# Nanobody design against a DUF86 domain-containing protein

Target, a DUF86 domain-containing protein: MPRSDSERLEDALAAAQAAVSFAGALTLDELRADHLTLAALKYELLVLGEAVGGLSDSVRQSAPDLPWSQLRGLRNVVTHEYFRVSPSILHQVVTVDLPALIPRLDVLLDERQRYA

Starting nanobody: QVQLQESGGGLVQPGGSLRLSCAASGSTISTYTMGWYRQPPGKQREWVATIASGGGTKYADSVKGRFAISRDNAKNTVYLQMNDLKPEDTAVYYCNARLYFTESWGQGTQVTVSS

Backbone model:
């Protein structure tokens, strides 16, 4: 059975939450020195990008103000442009971008489960 | 794709004020972290100020208390109010938009502070 939009939203939400849990309270200096956590963040961003990349147009059209192209692009940056994944950018992603995204993913998931 | 265009630069006397504008097109900036950078003559580009999508601001020590960054998402525009200008503020000022690994730069606007 192919994964549903609801299952992919669950994957995306879990990955975003995990990334914030791993590093959201770290300073940039702490993160820069923590190679294990940096690797874990790259993995979670890959999962997030894969999950979003598999979502239907229906989901994206229901929330057109979300940065879908940047989210889909996460997997390509992590896998093909690994040299561009700096600790300072990762720190901004987990402290600013993902916390803003998580409640939006929550709403989308609730909507899809209610009408699935 | 966000395209950025700065305006409002010019020649000003020490102690004067200028307001820079950064008009964005191609995408709304509401989810972006916006910033101002500057490149003084013969030096590398340096960070000046940042404003997060939620409105939180940060400043370089050299401009704290004199510069104020703001955003107007309805106009898709970011501003830098520069007060009490000094000769060392002379630079090309660049607008920057960042979200995840996406980054866009404007073409810059010249600010010259001279007696």
């Amino acid at each position: 059975m192919p994964r549903s939009d609801s299952e992919r939203l669950e994957d995306a939400l879990a990955a975003a939450q995990a990334a914030v849990s791993f590093a959201g309270a770290l300073t940039l200096d702490e993160l820069r020195a923590d190679h294990l956590t940096l690797a874990a963040l790259k993995y979670e961003l890959l999962v997030l990008g894969e999950a979003v990349g598999g979502l239907s147009d229906s989901v994206r059209q229901s929330a057109p103000d979300l940065p879908w192209s940047q989210l889909r692009g996460l997997r390509n940056v992590v896998t093909h442009e690994y040299f561009r994944v700096s600790p300072s950018i990762l720190h901004q992603v987990v402290t600013v971008d993902l916390p803003a995204l998580i409640p939006r993913l929550d709403v989308l998931l609730d909507e899809r489960q209610r009408y699935a | 794709q966000v395209q950025l265009q700065e305006s409002g630069g010019g020649l000003v006397q020490p102690g004067g004020s200028l307001r820079l504008s950064c008009a964005a097109s191609g995408s709304t900036i509401s989810t972006y972290t916006m910033g101002w950078y500057r490149q003084p003559p013969g030096k590398q580009r340096e960070w000046v100020a940042t404003i997060a999508s939620g409105g939180g601001t940060k400043y370089a020590d050299s401009v704290k208390g004199r510069f104020a960054i703001s955003r107007d998402n309805a106009k898709n525009t970011v501003y830098l109010q520069m007060n009490d200008l000094k000769p060392e503020d002379t630079a090309v000022y660049y607008c920057n938009a960042r979200l995840y690994f996406t980054e866009s730069w404007g073409q810059g606007t010249q600010v010259t502070v001279s007696s």

All structures and outcomes here are computed, not measured, with each effect judged by comparing predicted interfaces.

## CDR1 and CDR3 side chains

The first design swaps the binder's threonine 33 to leucine (CDR1, numbering sequentially along each chain), which should make binding weaker than for the starting nanobody. Each design is compared with the parent, meaning the best design so far. Here neither has a reliable predicted position on the target, so there are no contacts to explain the drop.

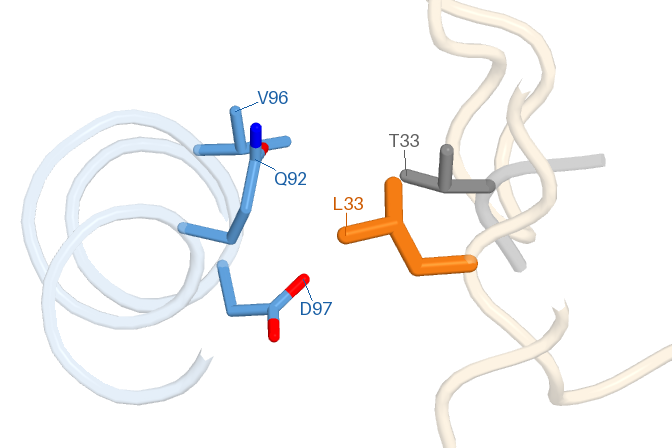
Threonine 33 to leucine with target Gln92, Val96 and Asp97; in the close-ups, the old side chain is gray, the new one orange and the target's residues blue. The close-ups each come from a single predicted structure, whose polar contacts are dashed; only those that persist from model to model count as bonds in the text.

After a swap of leucine 99 to tyrosine in CDR3, predicted affinity decreases relative to the parent. Tyrosine brings a ring and a hydroxyl, but the binder still doesn't settle anywhere and the cause is unclear.

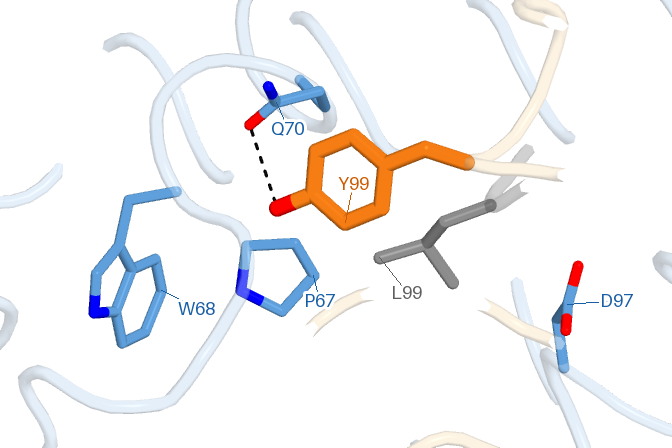
Leucine 99 to tyrosine with target Pro67, Trp68, Gln70 and Asp97.

For the design combining tyrosine 32 to asparagine, tyrosine 100 to asparagine and phenylalanine 101 to methionine, modelled binding strength seems lower than the parent's. Three aromatic rings go at once and placement stays uncertain, so no single swap can take the blame.

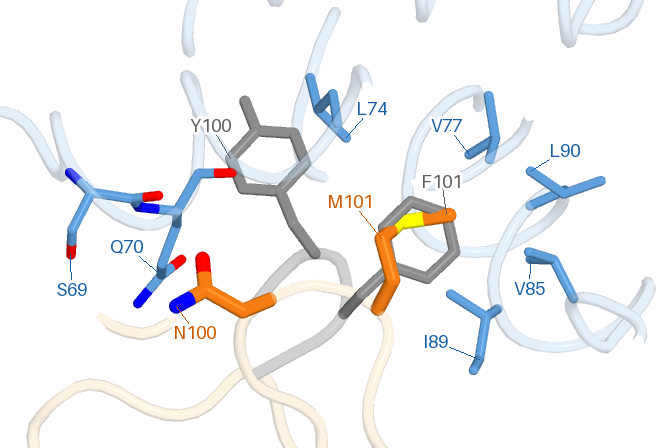
Phenylalanine 101 to methionine and tyrosine 100 to asparagine, with target residues including Gln70, Leu74, Val77 and Ile89.

With tyrosine 100 to asparagine applied alone, binding is predicted to be reduced. Again there is no dependable complex to inspect, but a small polar side chain at this position is enough to set the design back.

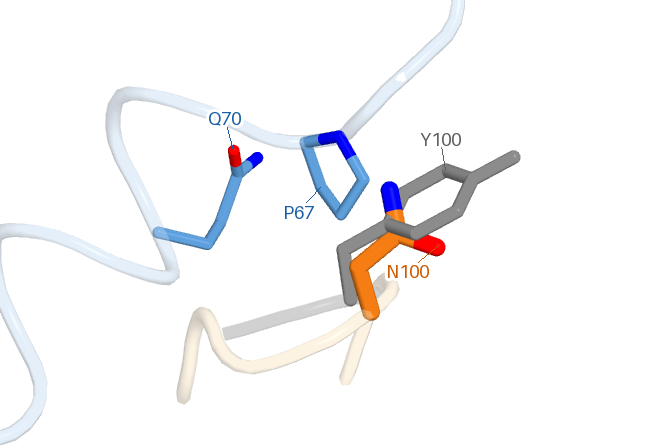
Tyrosine 100 to asparagine with target Pro67 and Gln70, the old binder overlaid on the new pose.

Swapping tyrosine 100 to valine should also make binding weaker. Valine is hydrophobic but short, so polarity may not be asparagine's only problem. Reach could matter too, though there are no trustworthy contacts to confirm it.

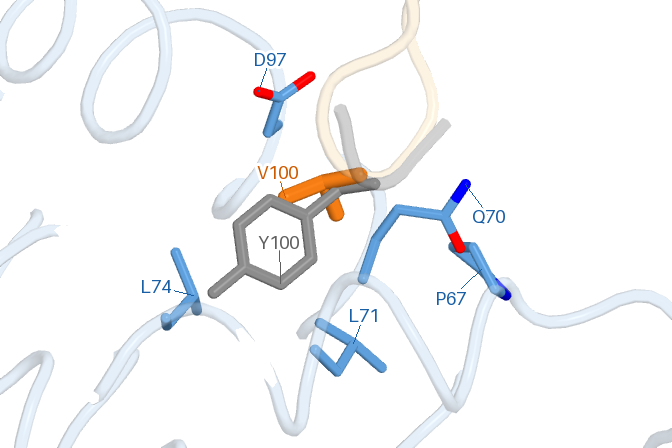
Tyrosine 100 to valine with target Pro67, Gln70, Leu71, Leu74 and Asp97, the old binder overlaid on the new pose.

Following leucine 99 to valine, tyrosine 100 to glycine and phenylalanine 101 to leucine, computed affinity falls below the parent's. All three swaps shrink CDR3 side chains, plausibly leaving less surface to bury. The binding position remains unresolved.

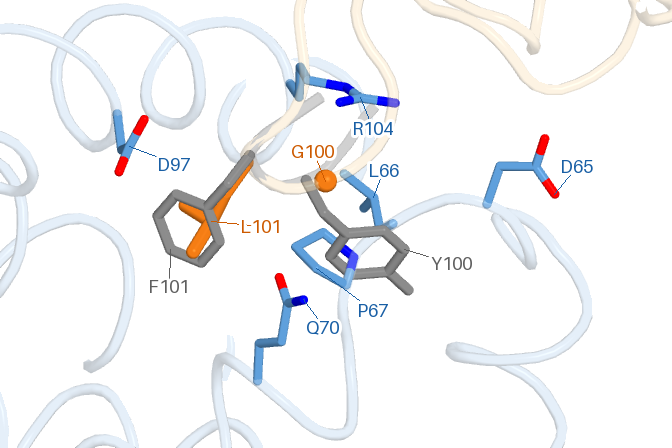
Phenylalanine 101 to leucine and tyrosine 100 to glycine with target residues including Pro67, Gln70 and Asp97, the old binder overlaid on the new pose.

## CDR3 and the target's helices

Predicted binding strength for the phenylalanine 101 to tyrosine design is higher than for the parent. Where the old phenylalanine had no definite partners, the binder's Tyr101 lies against target Gln70, Gly73, Leu74 and Val77 and hydrogen bonds to the backbone of Gln70. A glycine in a helix leaves room for a flat ring, and the added hydroxyl may help fix that ring in place. This design becomes the parent.

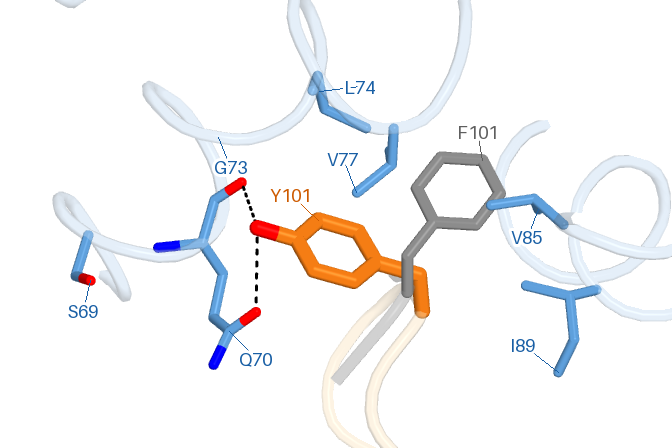
Phenylalanine 101 to tyrosine with target residues including Gln70, Gly73, Leu74 and Val77.

With tyrosine 100 to leucine applied, binding is expected to be enhanced. The tyrosine rested on target Pro67, Leu71, Val93 and Asp97. The leucine keeps the last three, exchanges Pro67 for Gln70, and hydrogen bonds to Asp97 through its own backbone. Its branched tip probably fits between the target's aliphatic side chains better than a rigid ring does.

Elsewhere, binder Tyr32 gains a hydrogen bond to target Gln70, while binder Arg98 loses its salt bridge to Asp97 and binder Glu103 leaves Ile89. The prediction improves despite those losses, and Leu100 is carried forward.

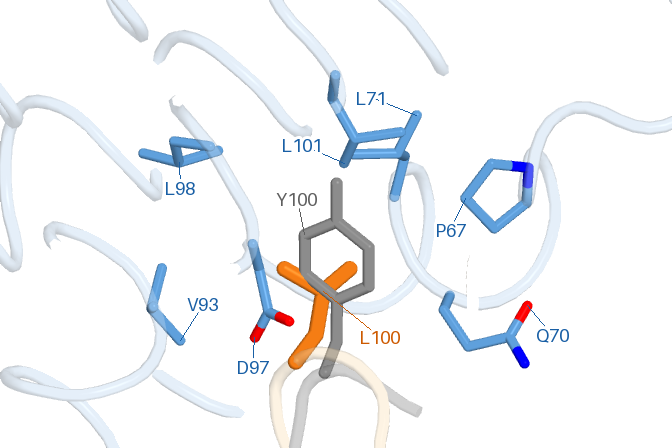
Tyrosine 100 to leucine with target residues including Pro67, Gln70, Leu71, Val93 and Asp97.

Swapping leucine 100 to arginine should make binding far weaker. The leucine's contacts with target Gln70, Leu71, Val93 and Asp97 give way to a complex with no clear arrangement. Asp97 might look like a partner for arginine, but pushing a long, charged side chain against Leu71 and Val93 likely costs more than any salt bridge returns.

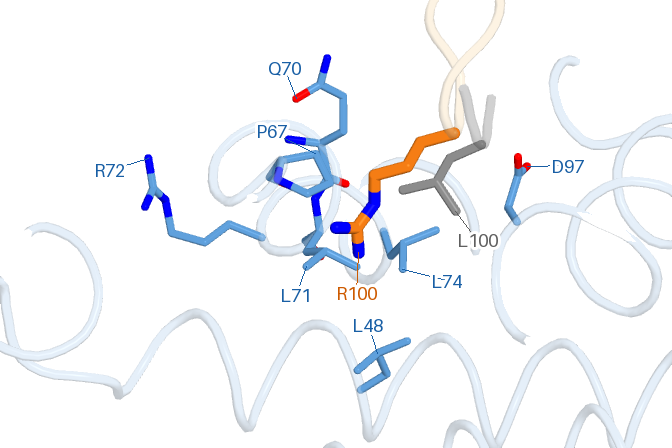
Leucine 100 to arginine with target residues including Gln70, Leu71, Leu74 and Asp97, the variant overlaid on the parent's pose.

Following leucine 100 to glycine, predicted affinity drops sharply from the parent's. The binder again loses its defined position. Glycine could in principle keep the backbone hydrogen bond to target Asp97, but it offers nothing to Leu71 and Val93 and loosens the loop. The side chain appears to matter in its own right.

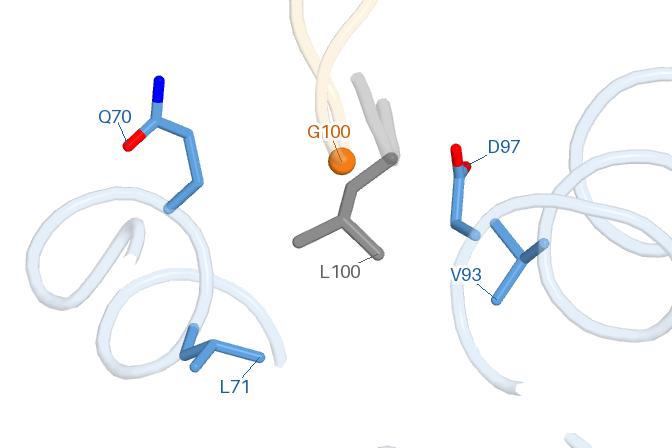
Leucine 100 to glycine with target Gln70, Leu71, Val93 and Asp97, the variant overlaid on the parent's pose.

## The rim of the interface and the loops around it

Modelled binding strength for the threonine 102 to leucine design seems far lower than for the parent. This CDR3 threonine only grazes target Gln70, yet with leucine the binder can no longer be placed reliably. So faint a contact doesn't explain so large a loss; an effect on loop shape is one possibility.

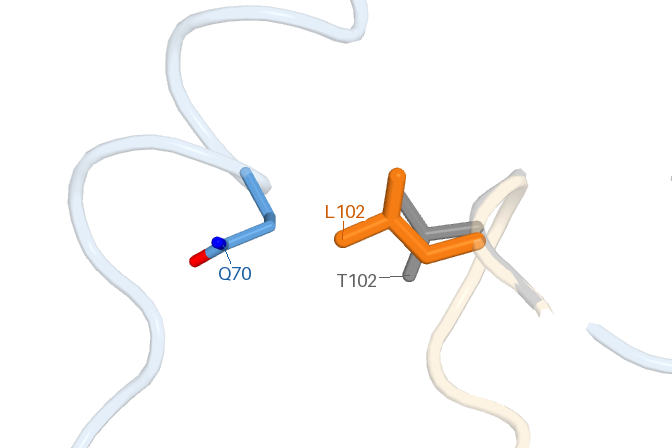
Threonine 102 to leucine with target Gln70.

With serine 30 to alanine, tyrosine 32 to arginine and arginine 98 to leucine applied together, binding is predicted to be greatly reduced. In the parent, Ser30 brushes target Asp65, Tyr32 hydrogen bonds to Gln70, and Arg98 leans on Gln92. The variant has no settled binding mode. Losing the Gln70 hydrogen bond may contribute, but the three swaps can't be separated.

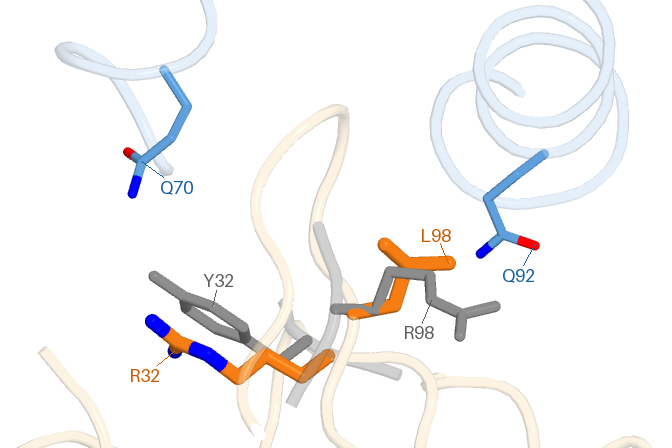
Arginine 98 to leucine and tyrosine 32 to arginine with target Gln70 and Gln92.

Swapping serine 53 to isoleucine in CDR2 should make binding weaker. The serine just reaches target Ala100, and the isoleucine sits more fully against it. The contacts don't account for the decline, which is a reminder that more contact need not mean a better design.

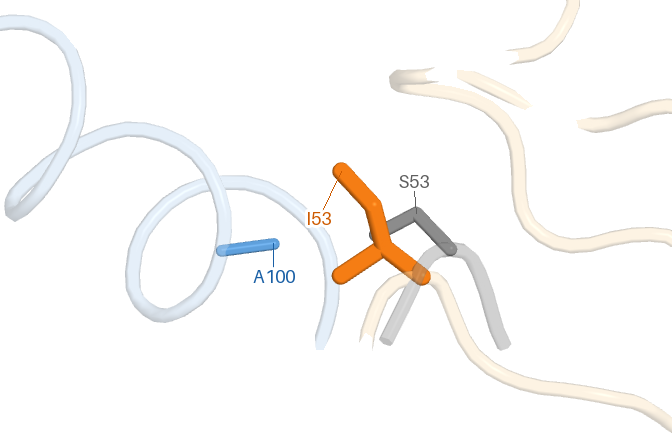
Serine 53 to isoleucine with target Ala100.

Following threonine 28 to arginine, leucine 99 to arginine and tyrosine 101 to asparagine, computed affinity decreases steeply. The parent's Thr28 skims target Asp65, its Leu99 rests on Pro67, and its Tyr101 covers the patch from Gln70 to Val77. None of this is reliably reproduced in the variant. Putting charged or polar groups against largely nonpolar surfaces is a likely cause, though no swap is isolated.

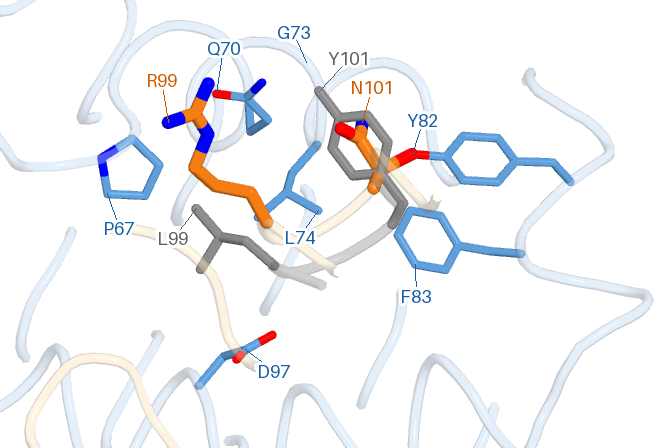
Tyrosine 101 to asparagine and leucine 99 to arginine with target residues including Pro67, Gln70, Gly73 and Leu74.

For the design combining threonine 31 to leucine, leucine 99 to phenylalanine and tyrosine 101 to phenylalanine, predicted binding strength is far higher than the parent's. Binder Thr31 and Leu99 each touched only target Pro67. Now Leu31 spreads over target Leu66, Pro67, Ala100 and Leu101, and Phe99 reaches Pro67, Gln70 and Asp97.

At binder position 101, the ring gives up its hydrogen bond and its contacts with Gln70 and Gly73. It keeps Leu74 and Val77 and adds target Leu45, Arg84, Val85, Ile89 and Leu90, with a hydrogen bond from its backbone to Arg84. Without a hydroxyl to satisfy, it may sit more comfortably in this greasy pocket. Binder Leu100 also picks up Leu74, and binder Thr28 now lies against Asp65 and hydrogen bonds to its backbone.

Broader hydrophobic burial probably explains the gain, but the credit belongs to the set. The starting nanobody had Phe101 too and never settled, so that residue seems to need the right neighbours. All three swaps go into the new parent.

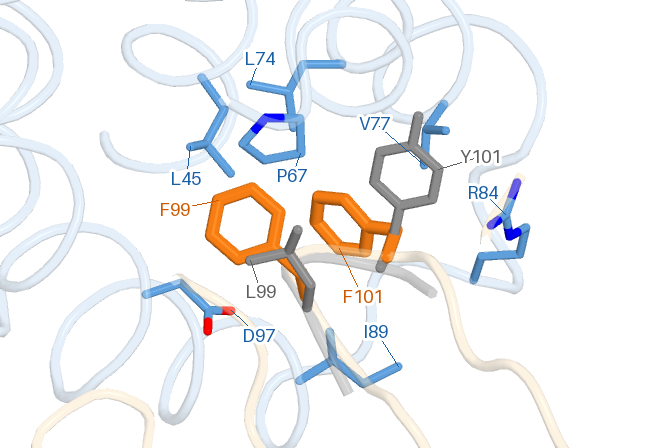
Tyrosine 101 to phenylalanine and leucine 99 to phenylalanine with target residues including Leu45, Pro67, Leu74, Val77 and Ile89.

## The hydrophobic core and CDR1

With leucine 100 to isoleucine applied, binding is expected to be reduced. Isoleucine keeps target Leu74, Val93 and Asp97, including the backbone hydrogen bond, but loses Gln70 and Leu71. Binder Phe101 gains Val78 and no longer rests against Arg84, and binder Arg98 loses a hydrogen bond to Gln92. Isoleucine is leucine's size but branches closer to the backbone, so shape is the likely issue. That would also fit the earlier valine result.

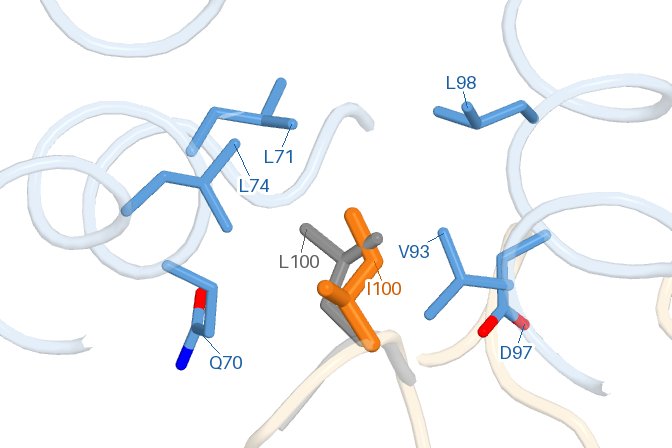
Leucine 100 to isoleucine with target residues including Gln70, Leu71, Leu74, Val93 and Asp97.

Swapping threonine 33 to proline should make binding much weaker. The threonine lightly touches target Val96 and Asp97, whereas the proline presses on Val96 alone. Binder Ser30 gains a hydrogen bond to Asp65, and binder Phe99 loses Gln70. These shifts look small for such a drop. Proline removes a backbone NH and may distort the base of CDR1, although leucine's earlier setback suggests the threonine itself is useful.

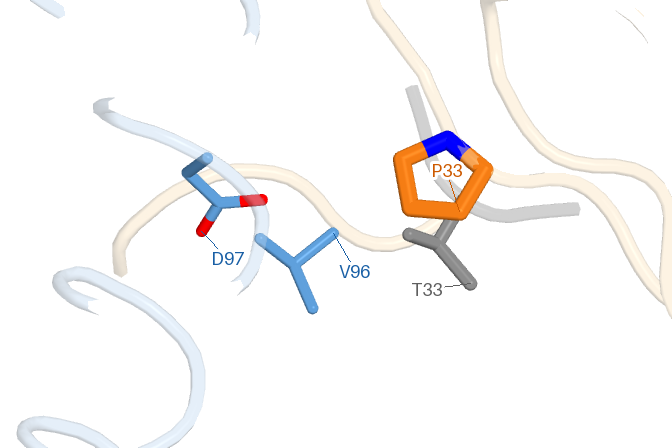
Threonine 33 to proline with target Val96 and Asp97.

Following serine 30 to glycine, predicted affinity is roughly maintained. The serine makes glancing contact with target Asp65 and Arg104, and the glycine has no consistent partner. Binder Arg98 also loses its hydrogen bond and packing with Gln92, which suggests that neither this pairing nor Ser30 carries much weight. With no gain, the parent keeps its serine.

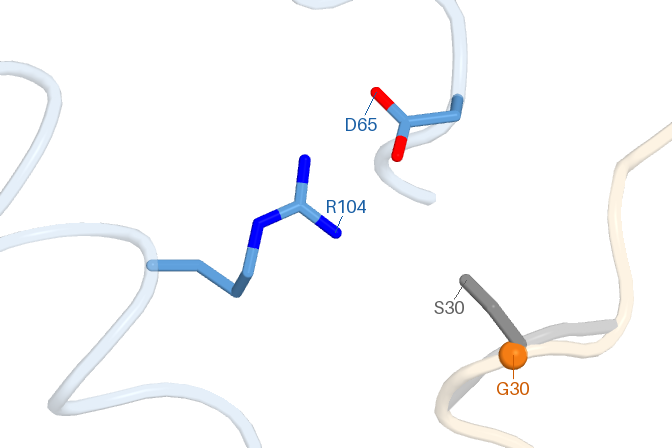
Serine 30 to glycine with target Asp65 and Arg104.

Modelled binding strength for the phenylalanine 101 to glutamate design seems far lower than for the parent. The ring was nestled among target Leu45, Leu74, Val77, Val85, Ile89 and Leu90, and with glutamate the binder has no dependable position at all. Burying a carboxylate there would strip away its water, a cost that nearby Arg84 apparently can't offset.

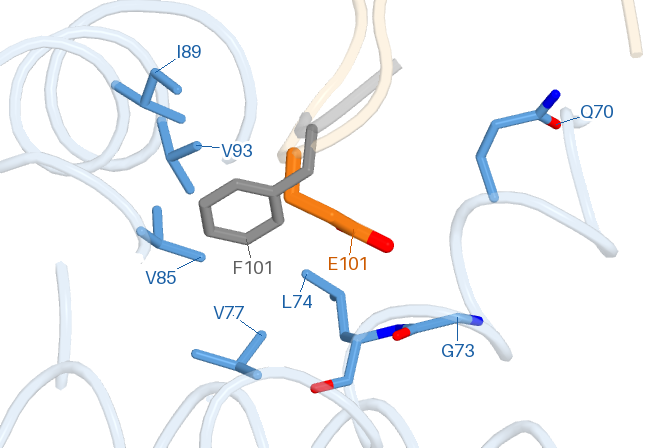
Phenylalanine 101 to glutamate with target residues including Leu74, Val77, Val85 and Ile89.

## What this target wants from a binder

The best design overall differs from the start by threonine 31 to leucine, leucine 99 to phenylalanine and tyrosine 100 to leucine, with position 101 back at phenylalanine. It is predicted to bind far better than the start, through a confidently modelled interface.

Final nanobody: QVQLQESGGGLVQPGGSLRLSCAASGSTISLYTMGWYRQPPGKQREWVATIASGGGTKYADSVKGRFAISRDNAKNTVYLQMNDLKPEDTAVYYCNARFLFTESWGQGTQVTVSS

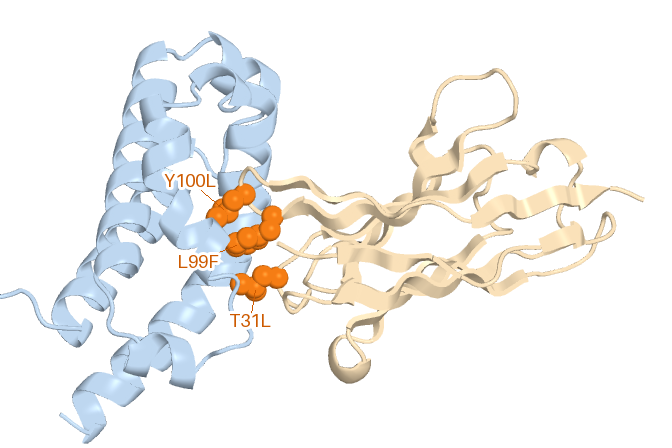
The whole final complex, with the target pale blue, the binder pale orange and the side chains that differ from the start as orange spheres.

The predictions favor a hydrophobic run at binder positions 99 to 101. Position 100 does best with leucine, which fits against target Leu71, Leu74 and Val93 while its backbone hydrogen bonds to Asp97. Position 101 wants an aromatic ring at target Leu74 and Val77. Phenylalanine there extends to Leu45, Val85, Ile89 and Leu90 in the design that also has binder Phe99 and Leu31, which cover the surface around target Pro67. Those three are supported as a combination.

Around this core, the favored design keeps polar contacts from binder Thr28 to the backbone of target Asp65 and from binder Tyr32 to target Gln70, though neither is tested alone. Binder Ser30 and the pairing of binder Arg98 with target Gln92 look dispensable.

The predictions argue against charge at binder positions 100 and 101, and against small or beta-branched side chains at 100. They also favor leaving binder Thr33, Ser53 and Thr102 as they are: each makes only light contact, yet every hydrophobic replacement tried at those positions is predicted to weaken binding.